A binder for this site on a PpiC domain-containing protein from Bacillota faces a mixed surface. Aromatic and aliphatic side chains lie beside charged groups and exposed backbone, so it must cover the greasy parts without stranding polar groups away from water. All structures and binding changes here are predictions of a computational model, not observations.

The target sequence is: MAFKKALECDEATDEELKNYYNEFKDEFSEPESRSASHILVDNEAKAKDIKAKIDKGEDFASLAKEHSACPSKANGGDLGTFHRGQMVKEFDDKVFSMNIGEISEPVKTQFGYHIIKLNKINEAKNKSFDEVKDEVRAHVMQIKQMNAFKKVIDSLKDKYKPEIFV

The starting binder, a nanobody of 121 residues, is: QVQLVESGGGLVQAGDSLRLSCAASGLTFSIPVMGWFRQAPGREREFVASIDLDGDTTYGTDSVKGRFAISRDNAKNTMYLQMNSLKPEDTAVYYCAASKNLLMLPRGGYWGQGTQVTVSS

In silico complex, binder last:
């Protein structure tokens, strides 16, 4: 009863919400990402042959299904969407430098040689305060409740054994 | 939390076979991709093999391909590496790893502590 009442706190004000949002704005951003497909083969000559076939108009997904050593071959080489830093370094560095629709030269990684097709670029963006206001409120209220809890705990320490605080 | 535990390493003679196991625990679902990496003294960690839920495999180098066979038991969340015709150059610490995606294995996912394989001439 008394413990539960002591943990109650005031509602967050608009000023508190805006201050939190501005201080922690990166928390509400969406980082950049890419969607890409690839064909993985075990040597550079094979990768160059596949690149040449694609440049002549052969279907990327069909070549992936036929030649790729990666499980993604089952879906035409599609790797889905990923953020910078998630993929093996050489692949990641190349993908984030490519243009939409570009087909890479062979890229060497520890897995072999990749032919990469960039399907989509998603730029980084910040969500506006209005878009995330309820999320911001939840964070601010959690902090206010935690501070109320700490105040109760500190009050109990002062009441019983203040001299043992070193 | 997910833990990967390797076993089956040891000291063997050139030409011998070993079978490594990697047991995954702390999961409520099967991991999409599991794989083996190895690191010899003074060298960078290298990819050995991987296997997905459907049993599709990828092998790192030609010297490994044909001598090593990766498999998994999805019901036990356990992966195996059968290593045949072992050579002194296969001497390394073998690590198991698990991730959503083959290309994410090196920079993300879960890693075991490693098991030593030593092949004497």

Residues are numbered sequentially along each chain, not by an antibody scheme. The nanobody meets the target through two of its variable loops, CDR2 and CDR3, and part of its framework. Each candidate makes one edit to the working design, the best so far, which at the outset is the starting binder.

Is Val33Ala, in CDR1, expected to keep, gain or lose binding to the target? It is likely to lose binding. Val33 has no steady contact with the target, yet with alanine there the binder cannot be placed with confidence. The contacts do not explain this, though the branched valine may support neighboring loops from within.

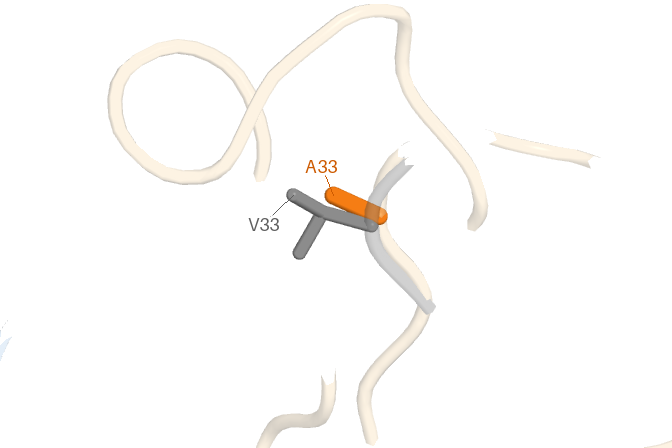
Val33Ala on the earlier design's pose, with the old side chain gray and the new one orange; target residues, blue in these close-ups, are too distant to be drawn here. Each close-up shows one of several predicted models, with close polar atoms joined by dashes; the text follows the consensus of the predictions, so the two can differ.

What happens to affinity when Met104Glu is introduced into CDR3? Predicted affinity falls. Met104 rests against the target's Gln86 and Met87, while the glutamate candidate finds no reliable binding position. The two side chains are similar in length, so the likely problem is a charge that needs water or a partner where methionine offers a nonpolar surface.

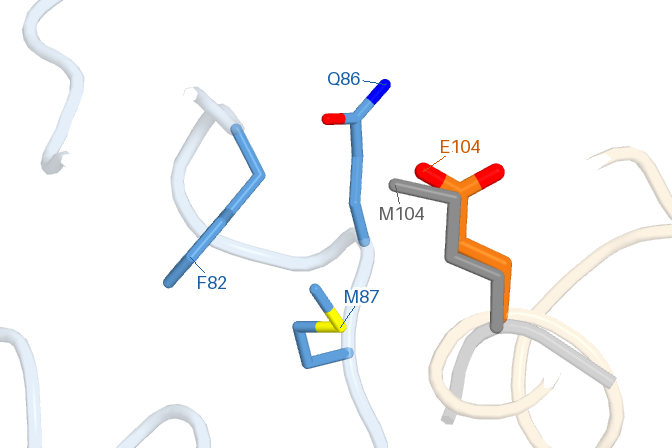
Met104Glu on the earlier design's pose, with target residues Phe82, Gln86 and Met87.

Does Asp56Gly, in CDR2, affect how the binder binds the target? It doesn't appear to, as predicted binding is about the same. The aspartate makes no lasting contact, and the glycine only grazes the target's Pro71, so little is given up or added. The working design keeps Asp56.

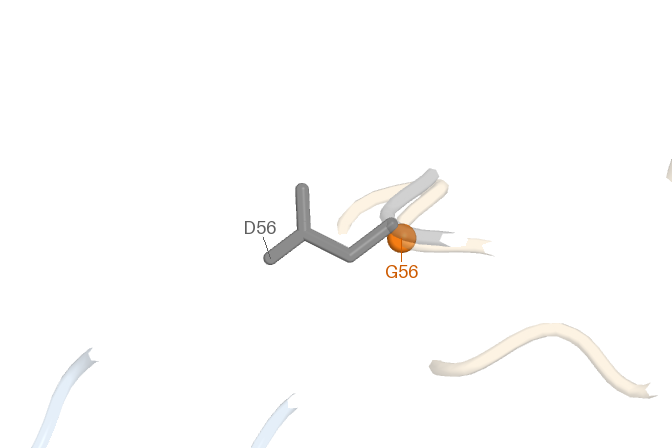
Asp56Gly, with no target residue near enough to be drawn.

Should we expect Arg107Met, in CDR3, to keep, gain or lose binding? It is predicted to lose binding. Arg107 hydrogen-bonds to the backbone of the target's Gly85 and Met87 and lies against Gly85, Val88 and Lys89. With methionine, the docking becomes uncertain. Methionine can imitate arginine's long stem, but its side chain cannot donate hydrogen bonds, which suggests that the polar tip matters.

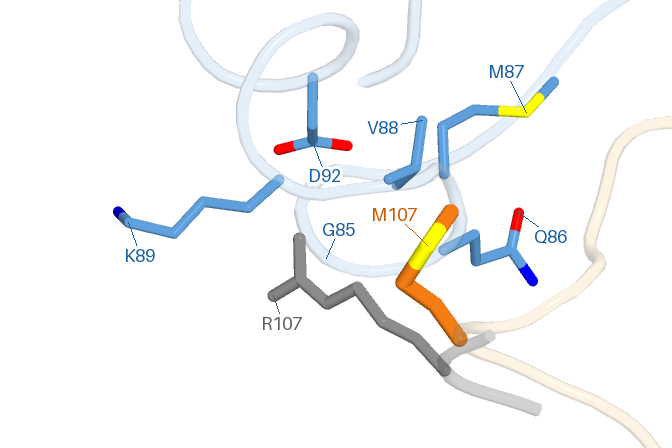
Arg107Met on the earlier design's pose, beside the target's Gly85, Met87, Val88 and Lys89.

How does affinity respond to Leu102Tyr, also in CDR3? Computed affinity drops. Leu102 sits against Cys70 and Phe111 of the target, and the tyrosine candidate yields no dependable complex. An aromatic ring might seem a natural partner for phenylalanine, but tyrosine is longer, flatter and polar at its tip, and may fit this space less well than leucine.

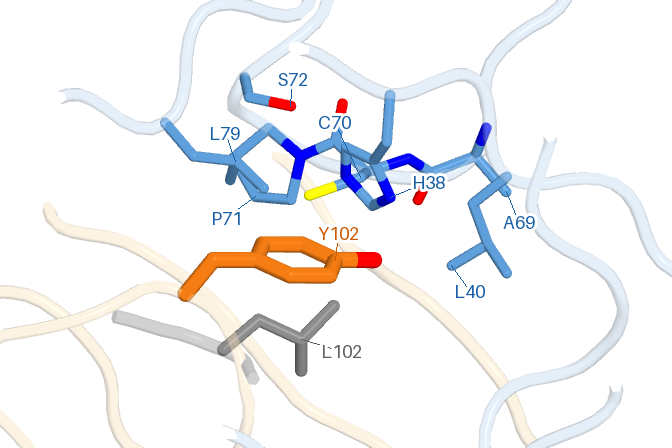
Leu102Tyr on the earlier design's pose, with target residues including His38, Leu40, Cys70 and Pro71.

Does Asp52Glu, in CDR2, make a difference? It seems to: modelled binding weakens. Asp52 touches the target's Pro71, whereas with glutamate the model cannot settle on a placement. The charge is unchanged, so the extra methylene is the probable cause, perhaps pushing the carboxylate into an awkward position.

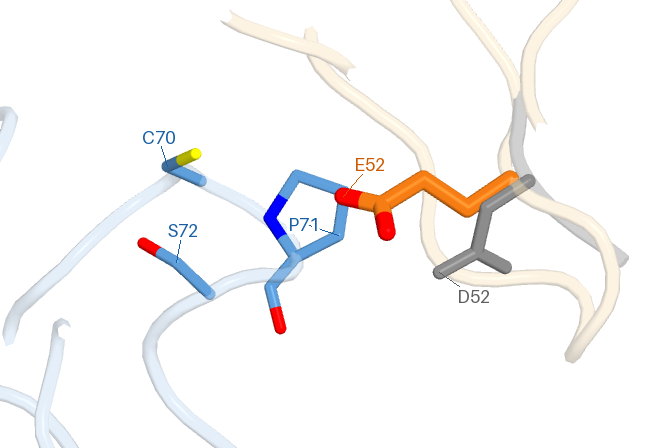
Asp52Glu on the earlier design's pose, near the target's Cys70, Pro71 and Ser72.

Is Pro32Lys, in CDR1, likely to keep, gain or lose binding? It is predicted to gain binding. Neither proline nor lysine makes steady contact with the target, so the contacts offer no explanation. Replacing proline frees the backbone and restores an amide hydrogen, which might let the loop settle differently. Lys32 joins the working design.

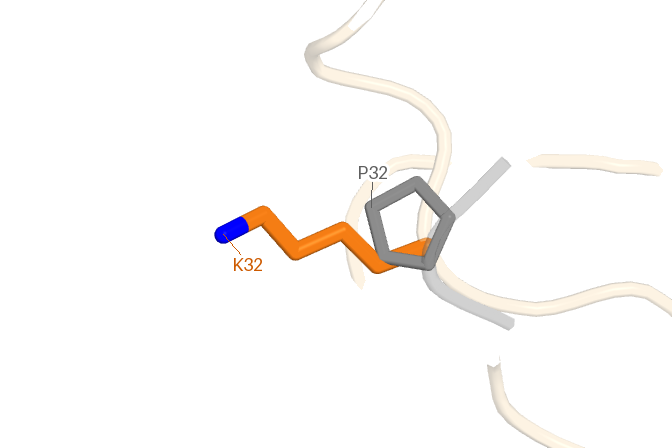
Pro32Lys, with no target residue within drawing range.

What becomes of affinity with Pro106Trp in CDR3? Predicted affinity falls sharply. Pro106 nestles against the target's Val88 and Phe111, and the tryptophan candidate has no trustworthy docked position. Proline is compact and fixes a bend in the backbone. Tryptophan removes that constraint and adds a large double ring, and either change could disturb the fit.

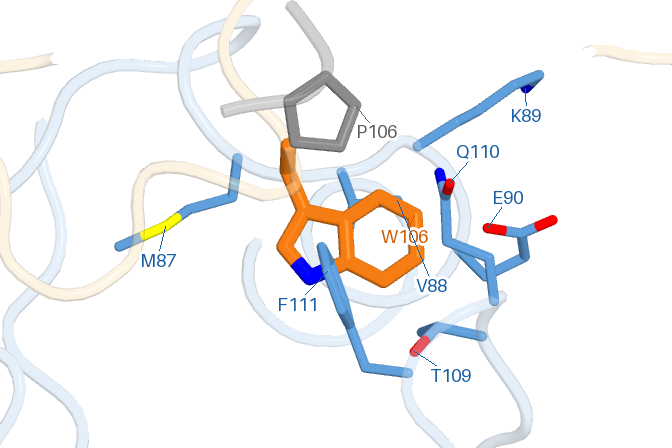
Pro106Trp on the earlier design's pose, with target residues including Val88, Gln110 and Phe111.

Does Leu103Asp, in CDR3, alter binding? It seems to: predicted binding is far weaker. Leu103 reaches into a pocket lined by the target's His38, Leu79, Met87, Phe91, Phe111 and His114, and its backbone hydrogen-bonds to that of Val88. With aspartate, no convincing complex emerges. Aspartate branches much as leucine does, but stripping water from a carboxylate to bury it in such a largely nonpolar pocket is probably too costly.

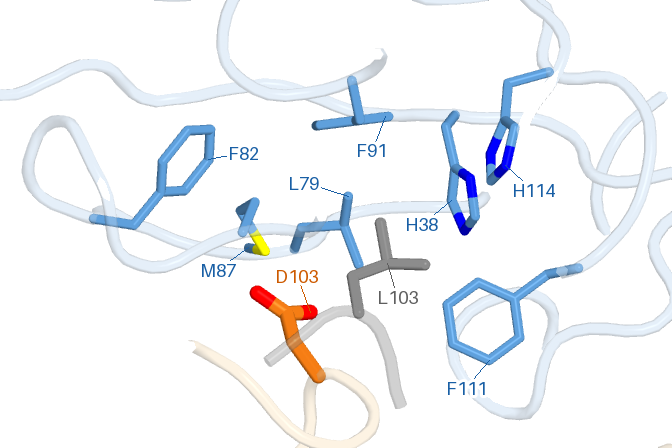
Leu103Asp on the earlier design's pose, among target residues including His38, Met87, Phe91 and His114.

Would Leu103Trp keep, gain or lose binding? It is expected to lose a great deal. Leucine's pocket contacts and its backbone bond to the target's Val88 again give way to an uncertain placement. Tryptophan is hydrophobic, so greasiness alone does not seem to be enough. The pocket probably limits size and shape as well.

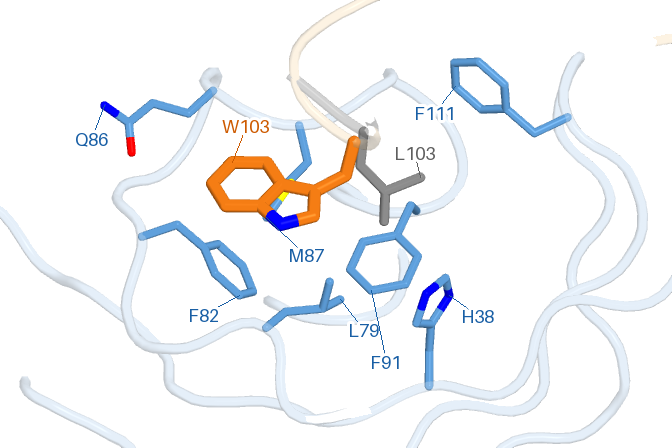
Leu103Trp on the earlier design's pose, among target residues including His38, Leu79, Met87 and Phe91.

What does Gly108Asp, in CDR3, do to affinity? Computed affinity falls steeply. Gly108 only brushes the target's Gln86, yet the aspartate candidate cannot be docked reliably. So faint a contact hardly accounts for the loss. Glycine allows backbone angles that other residues resist, and the loop may need them to position its neighbor, Arg107.

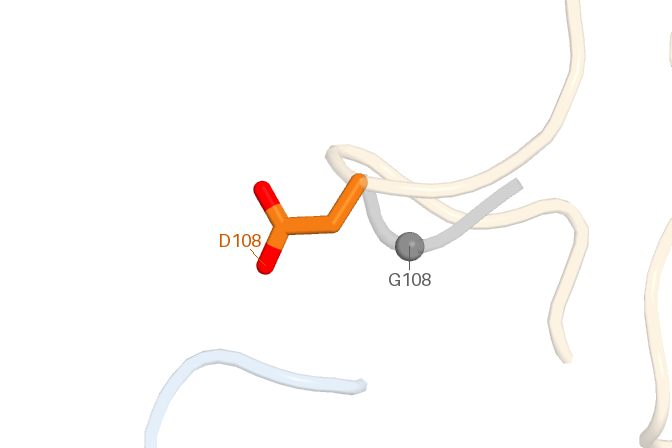
Gly108Asp on the earlier design's pose, with no target residue close enough to appear.

Does Met104Tyr change how the binder holds the target? It appears to: modelled binding weakens greatly. Methionine lies along the target's Gln86 and Met87, while tyrosine leaves the arrangement of the complex in doubt. Taken with the glutamate result, this suggests that the position suits a slim, flexible, nonpolar chain better than either a charge or a rigid ring.

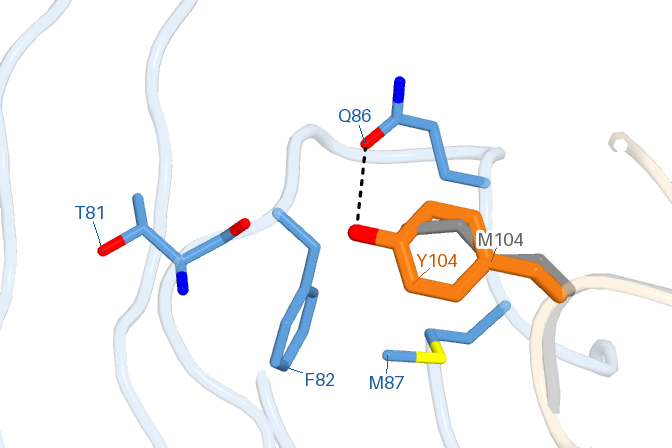
Met104Tyr, with the target's Thr81, Phe82, Gln86 and Met87.

Is Ser99Gly, near the base of CDR3, expected to keep, gain or lose binding? It is predicted to gain substantially. Neither residue at position 99 has steady contact with the target, but the interface shifts elsewhere. The binder's framework residue Phe37 now meets the target's Phe111, and the binder's Thr58 leans on Ala69 of the target. The binder's Asp62 also comes near the target's Asp42, a pairing of like charges that would normally be unfavorable. Glycine plausibly gives CDR3 the room or freedom to seat the binder better. Gly99 is carried forward alongside Lys32.

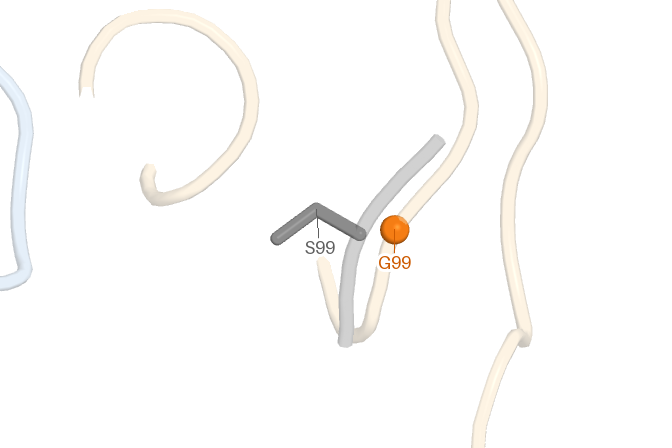
Ser99Gly, with no target residue near enough to be shown.

What happens to affinity when Leu102Tyr is introduced into this updated working design? Predicted affinity falls. Leu102 here touches only the target's Phe111, while tyrosine reaches Cys70 as well, and the binder's Met104 picks up the target's Phe82. However, the binder's Asp52 and Thr58 lose their packing against Pro71 and Ala69, and its Lys65 loses a salt bridge to the target's Asp42. The larger ring may shift the whole binder, buying local contact at the expense of contacts farther away.

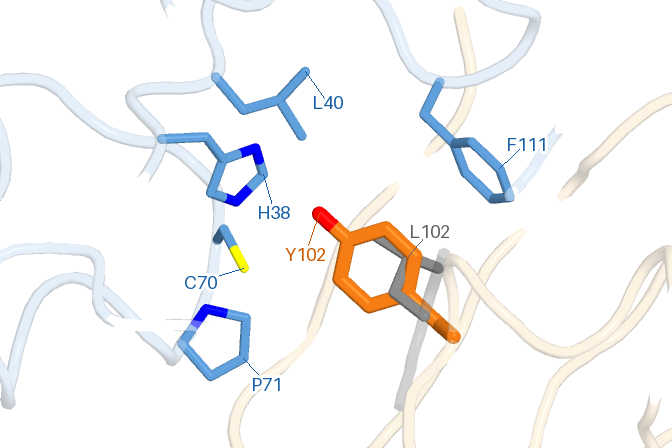
Leu102Tyr, with the target's His38, Leu40, Cys70, Pro71 and Phe111.

Does Leu102Ile affect binding? It seems to: computed binding weakens. Both isomers lie against the target's Phe111, so the contacts do not reveal why. Isoleucine branches closer to the backbone, which could strain the loop or change the angle of packing. With tyrosine also losing ground, the position appears sensitive to shape.

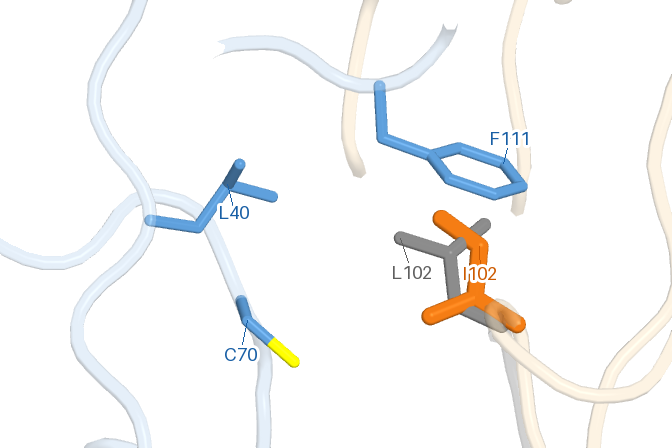
Leu102Ile, with the target's Leu40, Cys70 and Phe111.

Would Asp56Gly keep, gain or lose binding now that Lys32 and Gly99 are present? It is likely to gain binding. Position 56 has no steady target contact before or after, but its CDR2 neighbors trade roles. Thr58 gives up its packing and its hydrogen bond with the target's Ala69. Tyr59 takes over, lying against the target's Leu40 and Ala69 and hydrogen-bonding to the backbone of Phe111. A more pliable loop may allow this exchange. The same edit made little difference earlier, so its value seems to depend on the rest of the binder. Gly56 enters the working design.

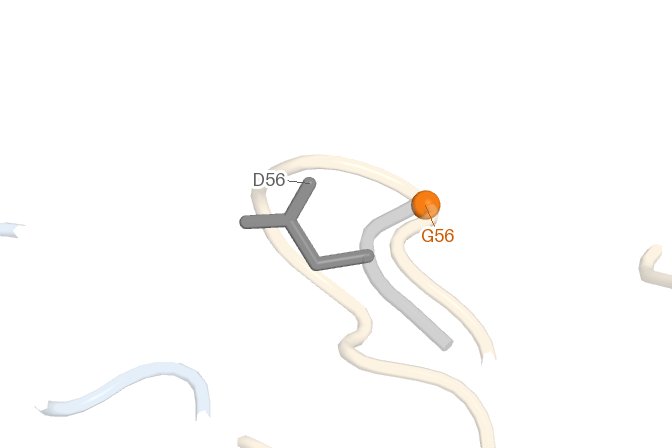
Asp56Gly, with no target residue close enough to be drawn.

How does affinity change with Leu103Thr? Predicted affinity falls a long way. Threonine keeps the backbone hydrogen bond to the target's Val88 but loses leucine's packing against His38, Met87, Val88, Phe91 and His114. The binder's Arg107 also loses its bond to the backbone of the target's Gly85. The shorter, more polar side chain probably leaves the pocket underfilled, and the surviving backbone bond does not compensate.

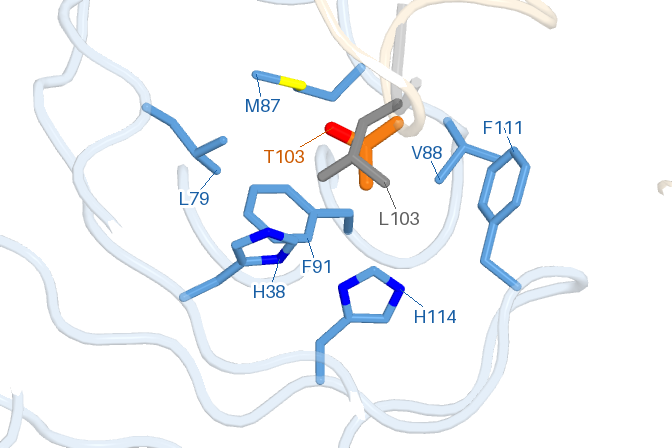
Leu103Thr, with target residues including His38, Met87, Val88, Phe91 and His114.

The best design overall carries Pro32Lys, Asp56Gly and Ser99Gly. It is predicted to bind far better than the starting nanobody, and its interface is modelled with confidence.

Its sequence is: QVQLVESGGGLVQAGDSLRLSCAASGLTFSIKVMGWFRQAPGREREFVASIDLDGGTTYGTDSVKGRFAISRDNAKNTMYLQMNSLKPEDTAVYYCAAGKNLLMLPRGGYWGQGTQVTVSS

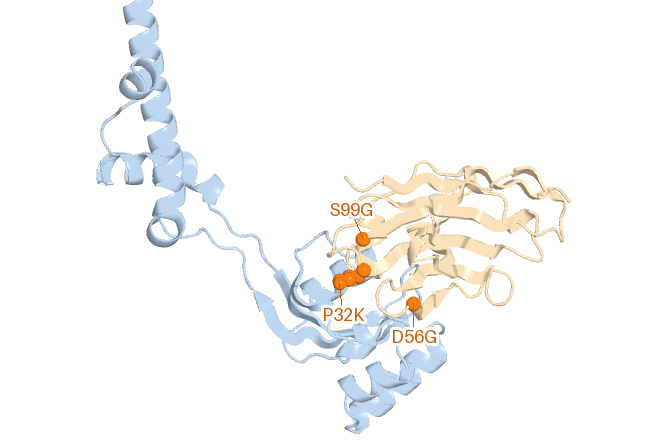
The whole final complex, with the target pale blue, the binder pale orange and the side chains that differ from the start as orange spheres.

The predictions favor a binder that fills the target's pocket of His38, Met87, Val88, Phe91 and His114 with a medium-sized nonpolar side chain while pairing with the backbone of Val88. Leu103 does this, and charged, bulky or small polar replacements all fare much worse. Around it, the modelled interface prefers leucine at 102 against the target's Phe111, flexible methionine at 104 along Gln86 and Met87, compact proline at 106 against Val88 and Phe111, and arginine at 107 donating hydrogen bonds to the backbone of Gly85 and Met87.

Beyond CDR3, the short Asp52 suits the target's Pro71, the binder's aromatic Phe37, Phe47 and Tyr59 gather around the target's Phe111, and Lys65 pairs with the target's Asp42, although the binder's Asp62 remains close to that same negative charge. Of these binder positions, only 52 is tested by an edit.

The predictions argue against large rings at 102, 103, 104 and 106, against acidic side chains at 103, 104 and 108, and against trimming Val33. The predicted gains come from positions with no steady target contact: lysine at 32 and glycine at 56 and 99. What seems to be favored is keeping the contacting CDR3 side chains as they are and giving the loops enough freedom to seat them.